Designing a nanobody against a putative zinc protease domain

The target, a putative ATP-dependent zinc protease domain-containing protein from Alteromonadales: MLKKIGLCMLLLSTSVLAQDKAIIGPTAQMSVAETKLTFVARIDTGAVNTSLNAFDLQVEGGSAKKMKDNVGKIIHFTTENASGERERLSAPIVRTSTVSNSQGRETRYMVWLHVGFDGKERKVLVNLRDRSHMDYKLLIGRSWLKGKYIVDVSDKKVIGPVSPIHIVETGILVKHNWTPDFVTFHSCSVLNHLA

The starting nanobody: QVQLVESGGGLVQAGGSLRLSCAASGLTDSIRAMGWFRQAPGKEREFVAAIYLRGSTDYADSVKGRFTISRDNSKNTQYLQMNSLKPEDTAVYYCAASLRGFLPTEGEVDYWGQGTQVTVSS

Predicted starting complex, target first:
Amino acid sequence: MLKKIGLCMLLLSTSVLAQDKAIIGPTAQMSVAETKLTFVARIDTGAVNTSLNAFDLQVEGGSAKKMKDNVGKIIHFTTENASGERERLSAPIVRTSTVSNSQGRETRYMVWLHVGFDGKERKVLVNLRDRSHMDYKLLIGRSWLKGKYIVDVSDKKVIGPVSPIHIVETGILVKHNWTPDFVTFHSCSVLNHLA
Amino acid sequence: QVQLVESGGGLVQAGGSLRLSCAASGLTDSIRAMGWFRQAPGKEREFVAAIYLRGSTDYADSVKGRFTISRDNSKNTQYLQMNSLKPEDTAVYYCAASLRGFLPTEGEVDYWGQGTQVTVSS
Repeated sequence: MLKKIGLCMLLLSTSVLAQDKAIIGPTAQMSVAETKLTFVARIDTGAVNTSLNAFDLQVEGGSAKKMKDNVGKIIHFTTENASGERERLSAPIVRTSTVSNSQGRETRYMVWLHVGFDGKERKVLVNLRDRSHMDYKLLIGRSWLKGKYIVDVSDKKVIGPVSPIHIVETGILVKHNWTPDFVTFHSCSVLNHLA
Repeated sequence: QVQLVESGGGLVQAGGSLRLSCAASGLTDSIRAMGWFRQAPGKEREFVAAIYLRGSTDYADSVKGRFTISRDNSKNTQYLQMNSLKPEDTAVYYCAASLRGFLPTEGEVDYWGQGTQVTVSS
């Protein structure tokens, strides 16, 4: 009896395998490295592409006729977060994307940006759209999430980084405690969560 | 039809300051960008600064941190505050306006002012 119990306890101690994916809530405080700004972003599993608030677009030597003729040219644009902090950037236009709805078509320029969460960045293709009248100035799509994140839509109290879920051998899930200090930042991004 | 009238040019010592003004008149509601170009003797006209419809600004690298473009509440008058002036800033300064919003190249300028002389002495 004692020899069988000892062997089972040893086997139980070696069976824990952690998932590689981190948890992110339905909103999160995100960085856009090129801007040196942070945004309260909506995490949108229904969207393929990440979208950033942008206005005052200027394409160097650009044509107004066809937006896709501007691929490869430098675009200048201004972004603004919910706190009203602005940054003006330039980047190569990588491609265009077209969004269709019942009221028409919209074509957007896309640029490479480094979008970060919890100190980890991913380079993603981001479309530029005027989001000045929207609650979220940054929208995170599946291309940024894929392979690295699981979206926990029940976690509405958390704006900041979310700790990974630890899976314990006996099937009991242990979640790291989340302190309010990560979500007590007094910016417009917190106010967007409460609206 | 837009008319642009510059003022505020003159002679200033190196390290000094000068403020240029440009007043737009006529069909100004169609203006999407305003700005400044300059031309030194024997050189091509070069971009200096721009201000766009929603208040974004662009500057040439040679003037960043020293020059500031702004405008009044009507958006019909723009200003170029020039600080820490250098002899290399000596040029004729032209006010520019664009109906298309592409200003950093002179090929995108739809209306020009007559120019105002800025001379920076050592």

The site lay around the target's Phe55 to Val59 loop, with Thr78, Arg86 and Arg88 on strands and Asp130 and Ser132 in another loop. The binder met it with CDR2 and CDR3. Numbering is sequential along each chain, not by an antibody scheme. All structures and binding effects here were computed, not measured. Each variant was built on the incumbent, the best design up to that point.

1. R54E changed a CDR2 arginine that packed on the target's Phe55 and Asp56, made backbone hydrogen bonds with Asp56 and Arg86, hydrogen-bonded to Ser132 and formed a salt bridge with Asp130. As a result, much predicted affinity was lost. No reliable pose emerged, plausibly because glutamate faced acidic Asp130 with a like charge.

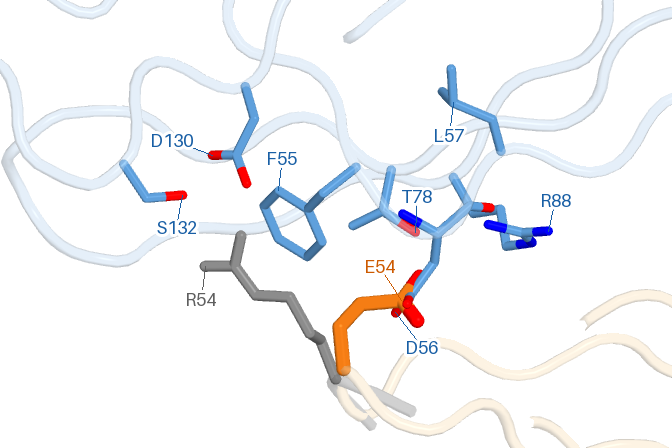
R54E overlaid on the incumbent's pose near target Phe55, Asp56 and Asp130, with the old side chain gray, the new orange and target residues blue. Throughout, dashed lines are the polar contacts of just the one model drawn; the text goes by what most predictions agree on, which may be fewer bonds.

2. Y52T replaced a CDR2 ring resting on the target's Asp56, Gln58 and Arg88. The computed outcome was a greatly destabilized complex, with no dependable placement. Threonine was probably too short to cover that surface.

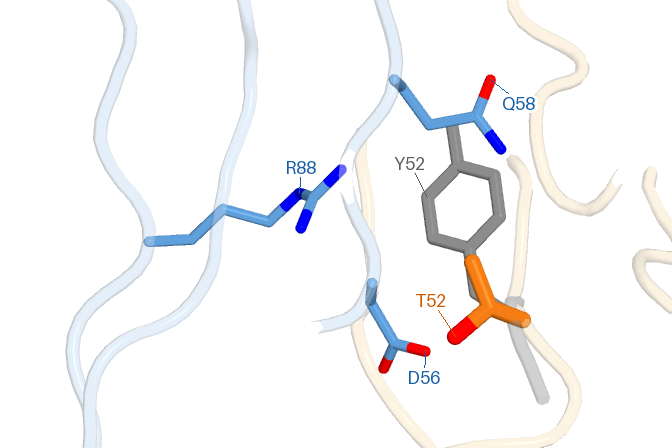
Y52T overlaid on the incumbent's pose near target Asp56, Gln58 and Arg88.

3. S56N+T57V+L103F spanned CDR2 and CDR3. Binder Ser56 hydrogen-bonded to the target's Asp56 and Thr78 and packed on Asp56 and Arg88, while binder Thr57 and Leu103 only grazed target Arg88 and Gln58, respectively. The prediction flagged this variant as far looser than the incumbent. Its pose was uncertain; disturbing the well-connected serine was a plausible cause, though not isolated.

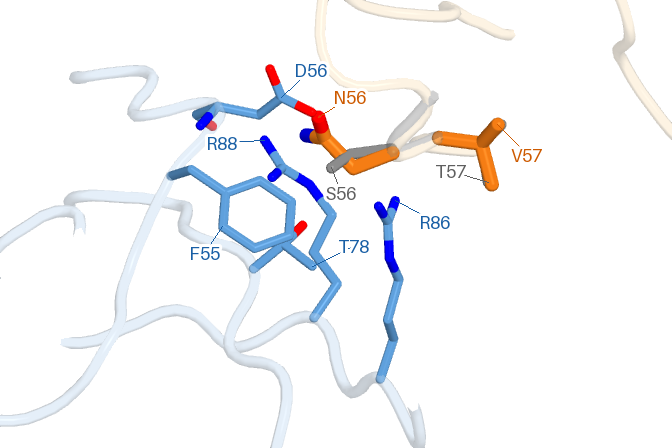
S56N and T57V overlaid on the incumbent's pose near target Asp56, Thr78 and Arg88.

4. P104I changed a CDR3 proline with no lasting target contact. The modelled effect on binding was strongly positive, and this variant became the incumbent. Ile104 packed on the target's Gln58 and Glu60 and made a backbone hydrogen bond to Gln58. Binder Phe102 lost its own bond to Gln58 but settled on target Ala64, and binder Asp58 stopped packing on target Arg88. Removing proline frees a backbone NH and relaxes a loop, which may have let CDR3 fit more closely.

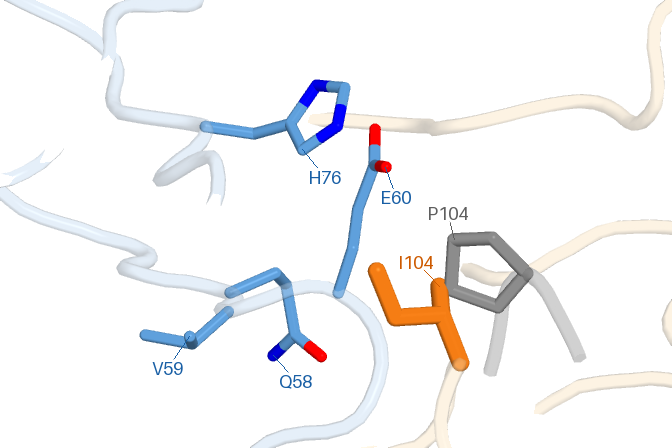
P104I beside target Gln58, Val59, Glu60 and His76.

5. R100T changed a CDR3 arginine that brushed the target's Ala64 and Lys65. The model's estimate was that binding stayed about the same, so Arg100 was kept. Threonine still brushed Ala64, and this peripheral position apparently contributed little.

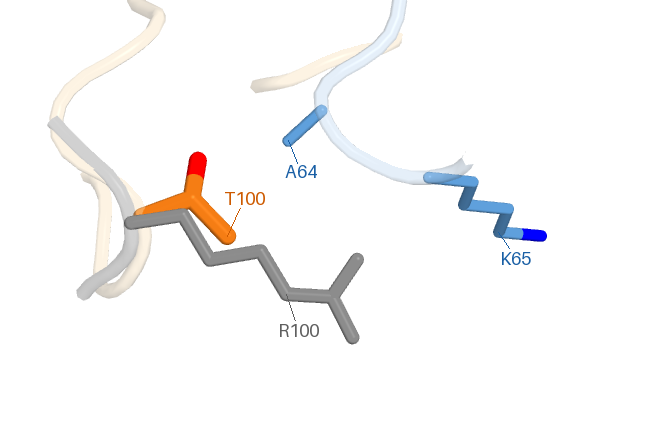
R100T beside target Ala64 and Lys65.

6. Y52L+F102Y+E108D altered the tyrosine on target Asp56, Gln58 and Arg88, the phenylalanine on target Ala64, and a CDR3 glutamate skimming target Gly62 to Ala64. In predicted binding, the variant was severely impaired. It could not be placed reliably. Losing the Tyr52 ring may again have mattered, but the other changes could have contributed.

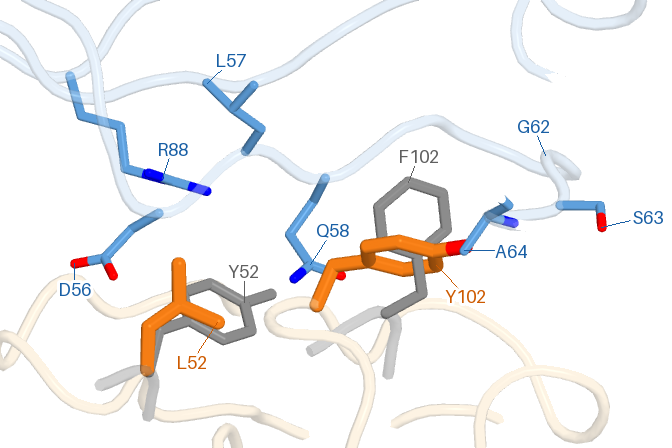
F102Y and Y52L overlaid on the incumbent's pose near target Asp56, Gln58, Ala64 and Arg88.

7. R54L+G101A+T105V changed the arginine paired with target Asp130, along with CDR3 residues. Binder Gly101 made a backbone hydrogen bond to target Gln58, and binder Thr105 packed on target Gly61 and hydrogen-bonded to the backbone of Val59 and Gly61. As a result, predicted affinity fell sharply, and no clear pose remained. Leucine cannot form a salt bridge and valine lacks a hydroxyl, so either could have been responsible, as could stiffening the glycine position.

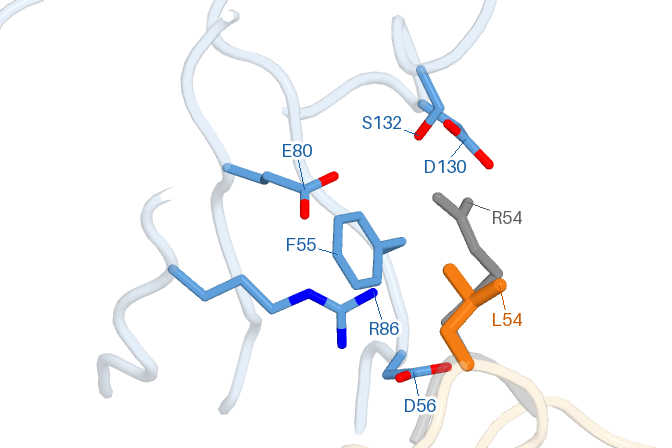
R54L overlaid on the incumbent's pose near target Asp56, Arg86, Asp130 and Ser132.

8. L53I+F102L+I104W changed a CDR2 leucine grazing target Asp56, the phenylalanine on target Ala64, and the isoleucine on target Gln58 and Glu60. The computed outcome was a more stable complex, and the changes were carried forward together. Trp104 packed on the target's Glu60 and His76, while Ile53 and Leu102 made only glancing contacts. The backbone bond to target Gln58 seen at position 104 now came from binder Leu103. The indole's reach to His76 may explain the gain, although no variant isolated it.

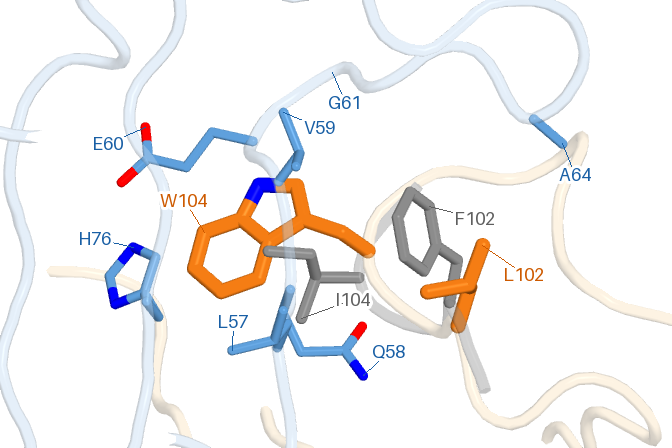
I104W and F102L beside target Gln58, Glu60, Ala64 and His76.

9. I53V+D58Y+L103A changed the isoleucine grazing target Asp56, the leucine bonded to target Gln58, and binder Asp58, which packed on target His76 and formed a salt bridge with Arg88. This variant was flagged as probably far looser in the model. Its placement was unresolved. Losing the salt bridge was a reasonable suspect, though the smaller side chains might also have mattered.

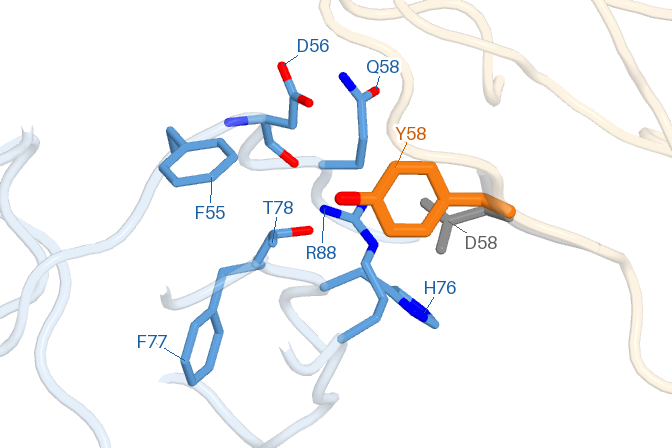
D58Y overlaid on the incumbent's pose near target His76, Thr78 and Arg88.

10. D58R+L102M+L103R replaced the aspartate paired with target Arg88, a leucine lightly touching target Leu57, Gln58 and Ala64, and the leucine bonded to Gln58. The predicted effect on binding was strongly negative, with no trustworthy pose. An arginine facing target Arg88 would turn attraction into repulsion, though the CDR3 changes confounded that reading.

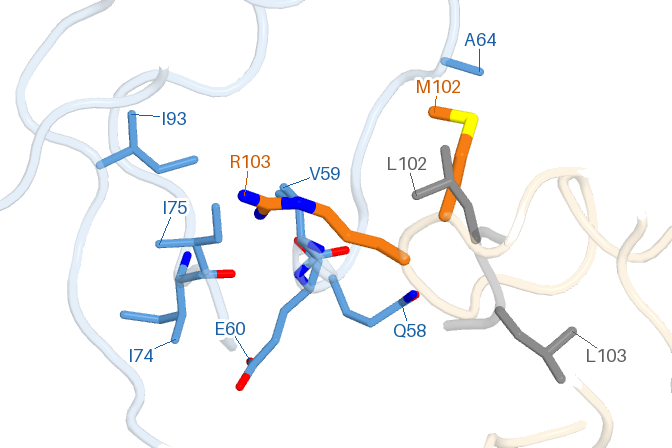
L103R and L102M overlaid on the incumbent's pose near target Gln58, Val59, Glu60 and Ala64.

11. Y52F+S56N+L103Y changed the tyrosine on target Asp56, Gln58 and Arg88, the serine bonded to target Asp56 and Thr78, and the leucine bonded to target Gln58. The calculation suggested that binding weakened greatly, and it settled on no pose. As in variant 3, asparagine at 56 came with an aromatic residue at 103, so the value of the Tyr52 hydroxyl remained unknown.

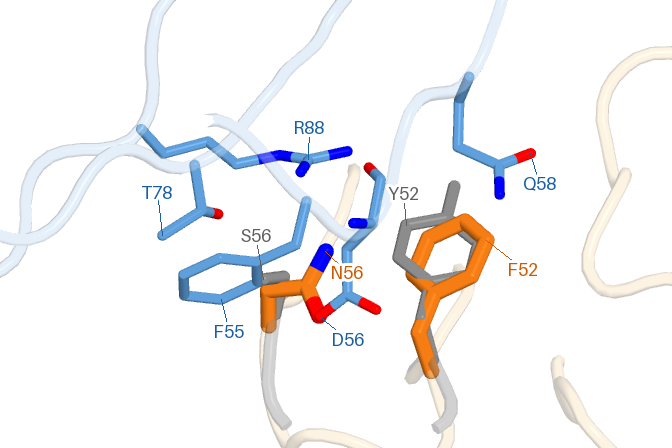
S56N and Y52F overlaid on the incumbent's pose near target Asp56, Gln58, Thr78 and Arg88.

12. D58Q alone changed the CDR2 aspartate that met the target's His76 and Arg88. In modelled binding, the variant was badly impaired and lacked a reliable pose. Glutamine is polar but neutral and longer. Together with the tyrosine and arginine variants, this suggested a need for a short, negatively charged side chain.

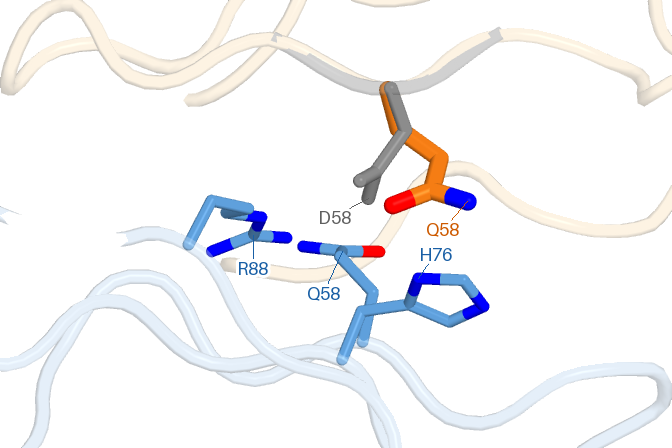
D58Q overlaid on the incumbent's pose near target Gln58, His76 and Arg88.

13. W104R replaced the indole lying on the target's Glu60 and His76. As a result, much of the expected affinity was lost, along with any clear pose. Although arginine might have paired with Glu60, this spot seemed to prefer nonpolar packing, which both isoleucine and tryptophan had offered.

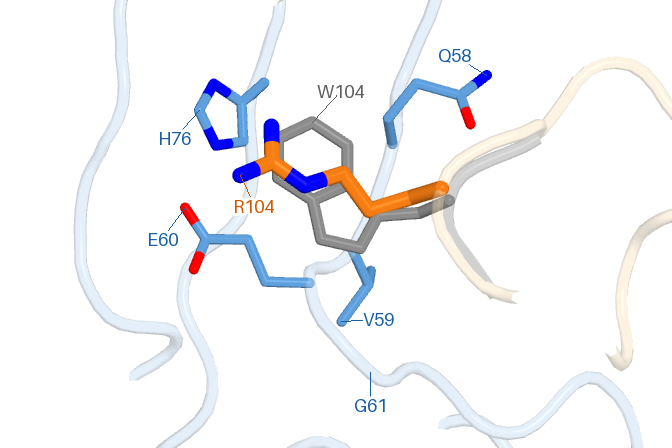
W104R overlaid on the incumbent's pose near target Gln58, Glu60 and His76.

14. S56H changed the serine nestled among the target's Asp56, Thr78 and Arg88. The computed outcome was a much less stable complex with an uncertain pose. Histidine, like asparagine, can hydrogen-bond, but both were probably too bulky to reproduce serine's close fit.

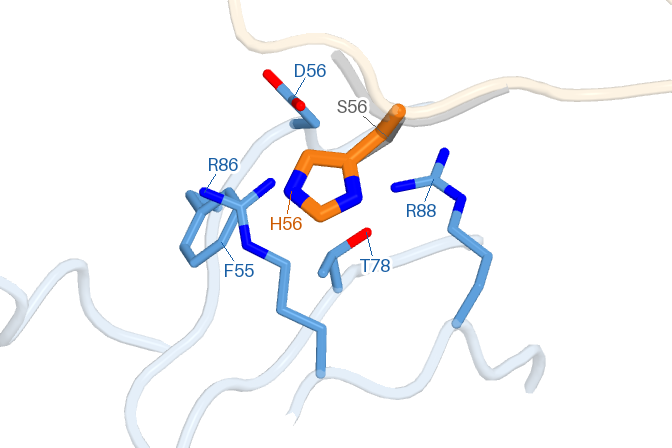
S56H overlaid on the incumbent's pose near target Asp56, Thr78 and Arg88.

15. R54G removed the side chain that packed on target Phe55 and reached Asp130 and Ser132, despite lying near the like-charged target Arg86. The prediction flagged this variant as far looser than the incumbent, without a dependable pose. Glutamate, leucine and glycine variants all fared poorly, suggesting that arginine's reach and charge outweighed any repulsion.

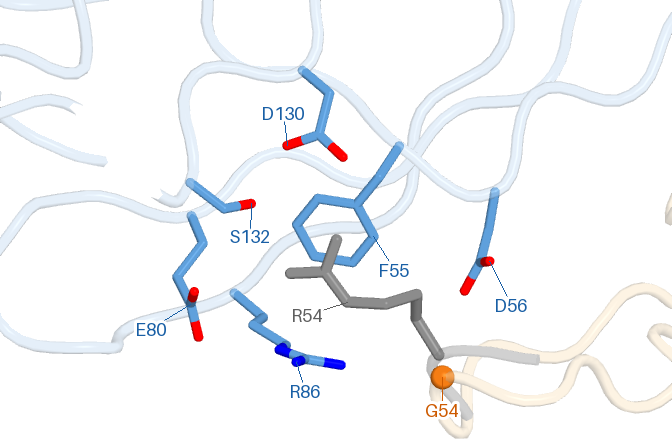
R54G overlaid on the incumbent's pose near target Phe55, Arg86, Asp130 and Ser132.

The best design was variant 8, carrying L53I+F102L+P104W relative to the start. It was predicted to bind far better than the starting nanobody, with moderate confidence in its interface.

Its sequence: QVQLVESGGGLVQAGGSLRLSCAASGLTDSIRAMGWFRQAPGKEREFVAAIYIRGSTDYADSVKGRFTISRDNSKNTQYLQMNSLKPEDTAVYYCAASLRGLLWTEGEVDYWGQGTQVTVSS

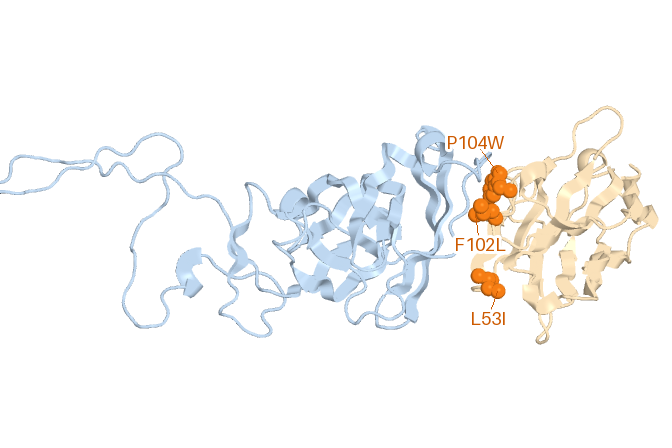
The final complex, with the target pale blue, the binder pale orange and side chains differing from the start as orange spheres.

The predictions favored keeping the polar core of the binder's CDR2: a long cation at 54 for target Asp130 and Ser132, a small hydroxyl at 56 for target Asp56 and Thr78, and a short acid at 58 for target Arg88. They also favored tyrosine at 52, spanning target Asp56, Gln58 and Arg88.

In CDR3, they favored a large, mostly nonpolar residue at 104, with tryptophan covering target Glu60 and His76 in the best design. Binder Gly101 and Leu103 supplied backbone bonds to target Gln58, and Thr105 packed on target Gly61, though none was tested alone. The predictions argued against losing the charge at binder position 54 or 58, shrinking 52, enlarging 56, or placing proline or arginine at 104.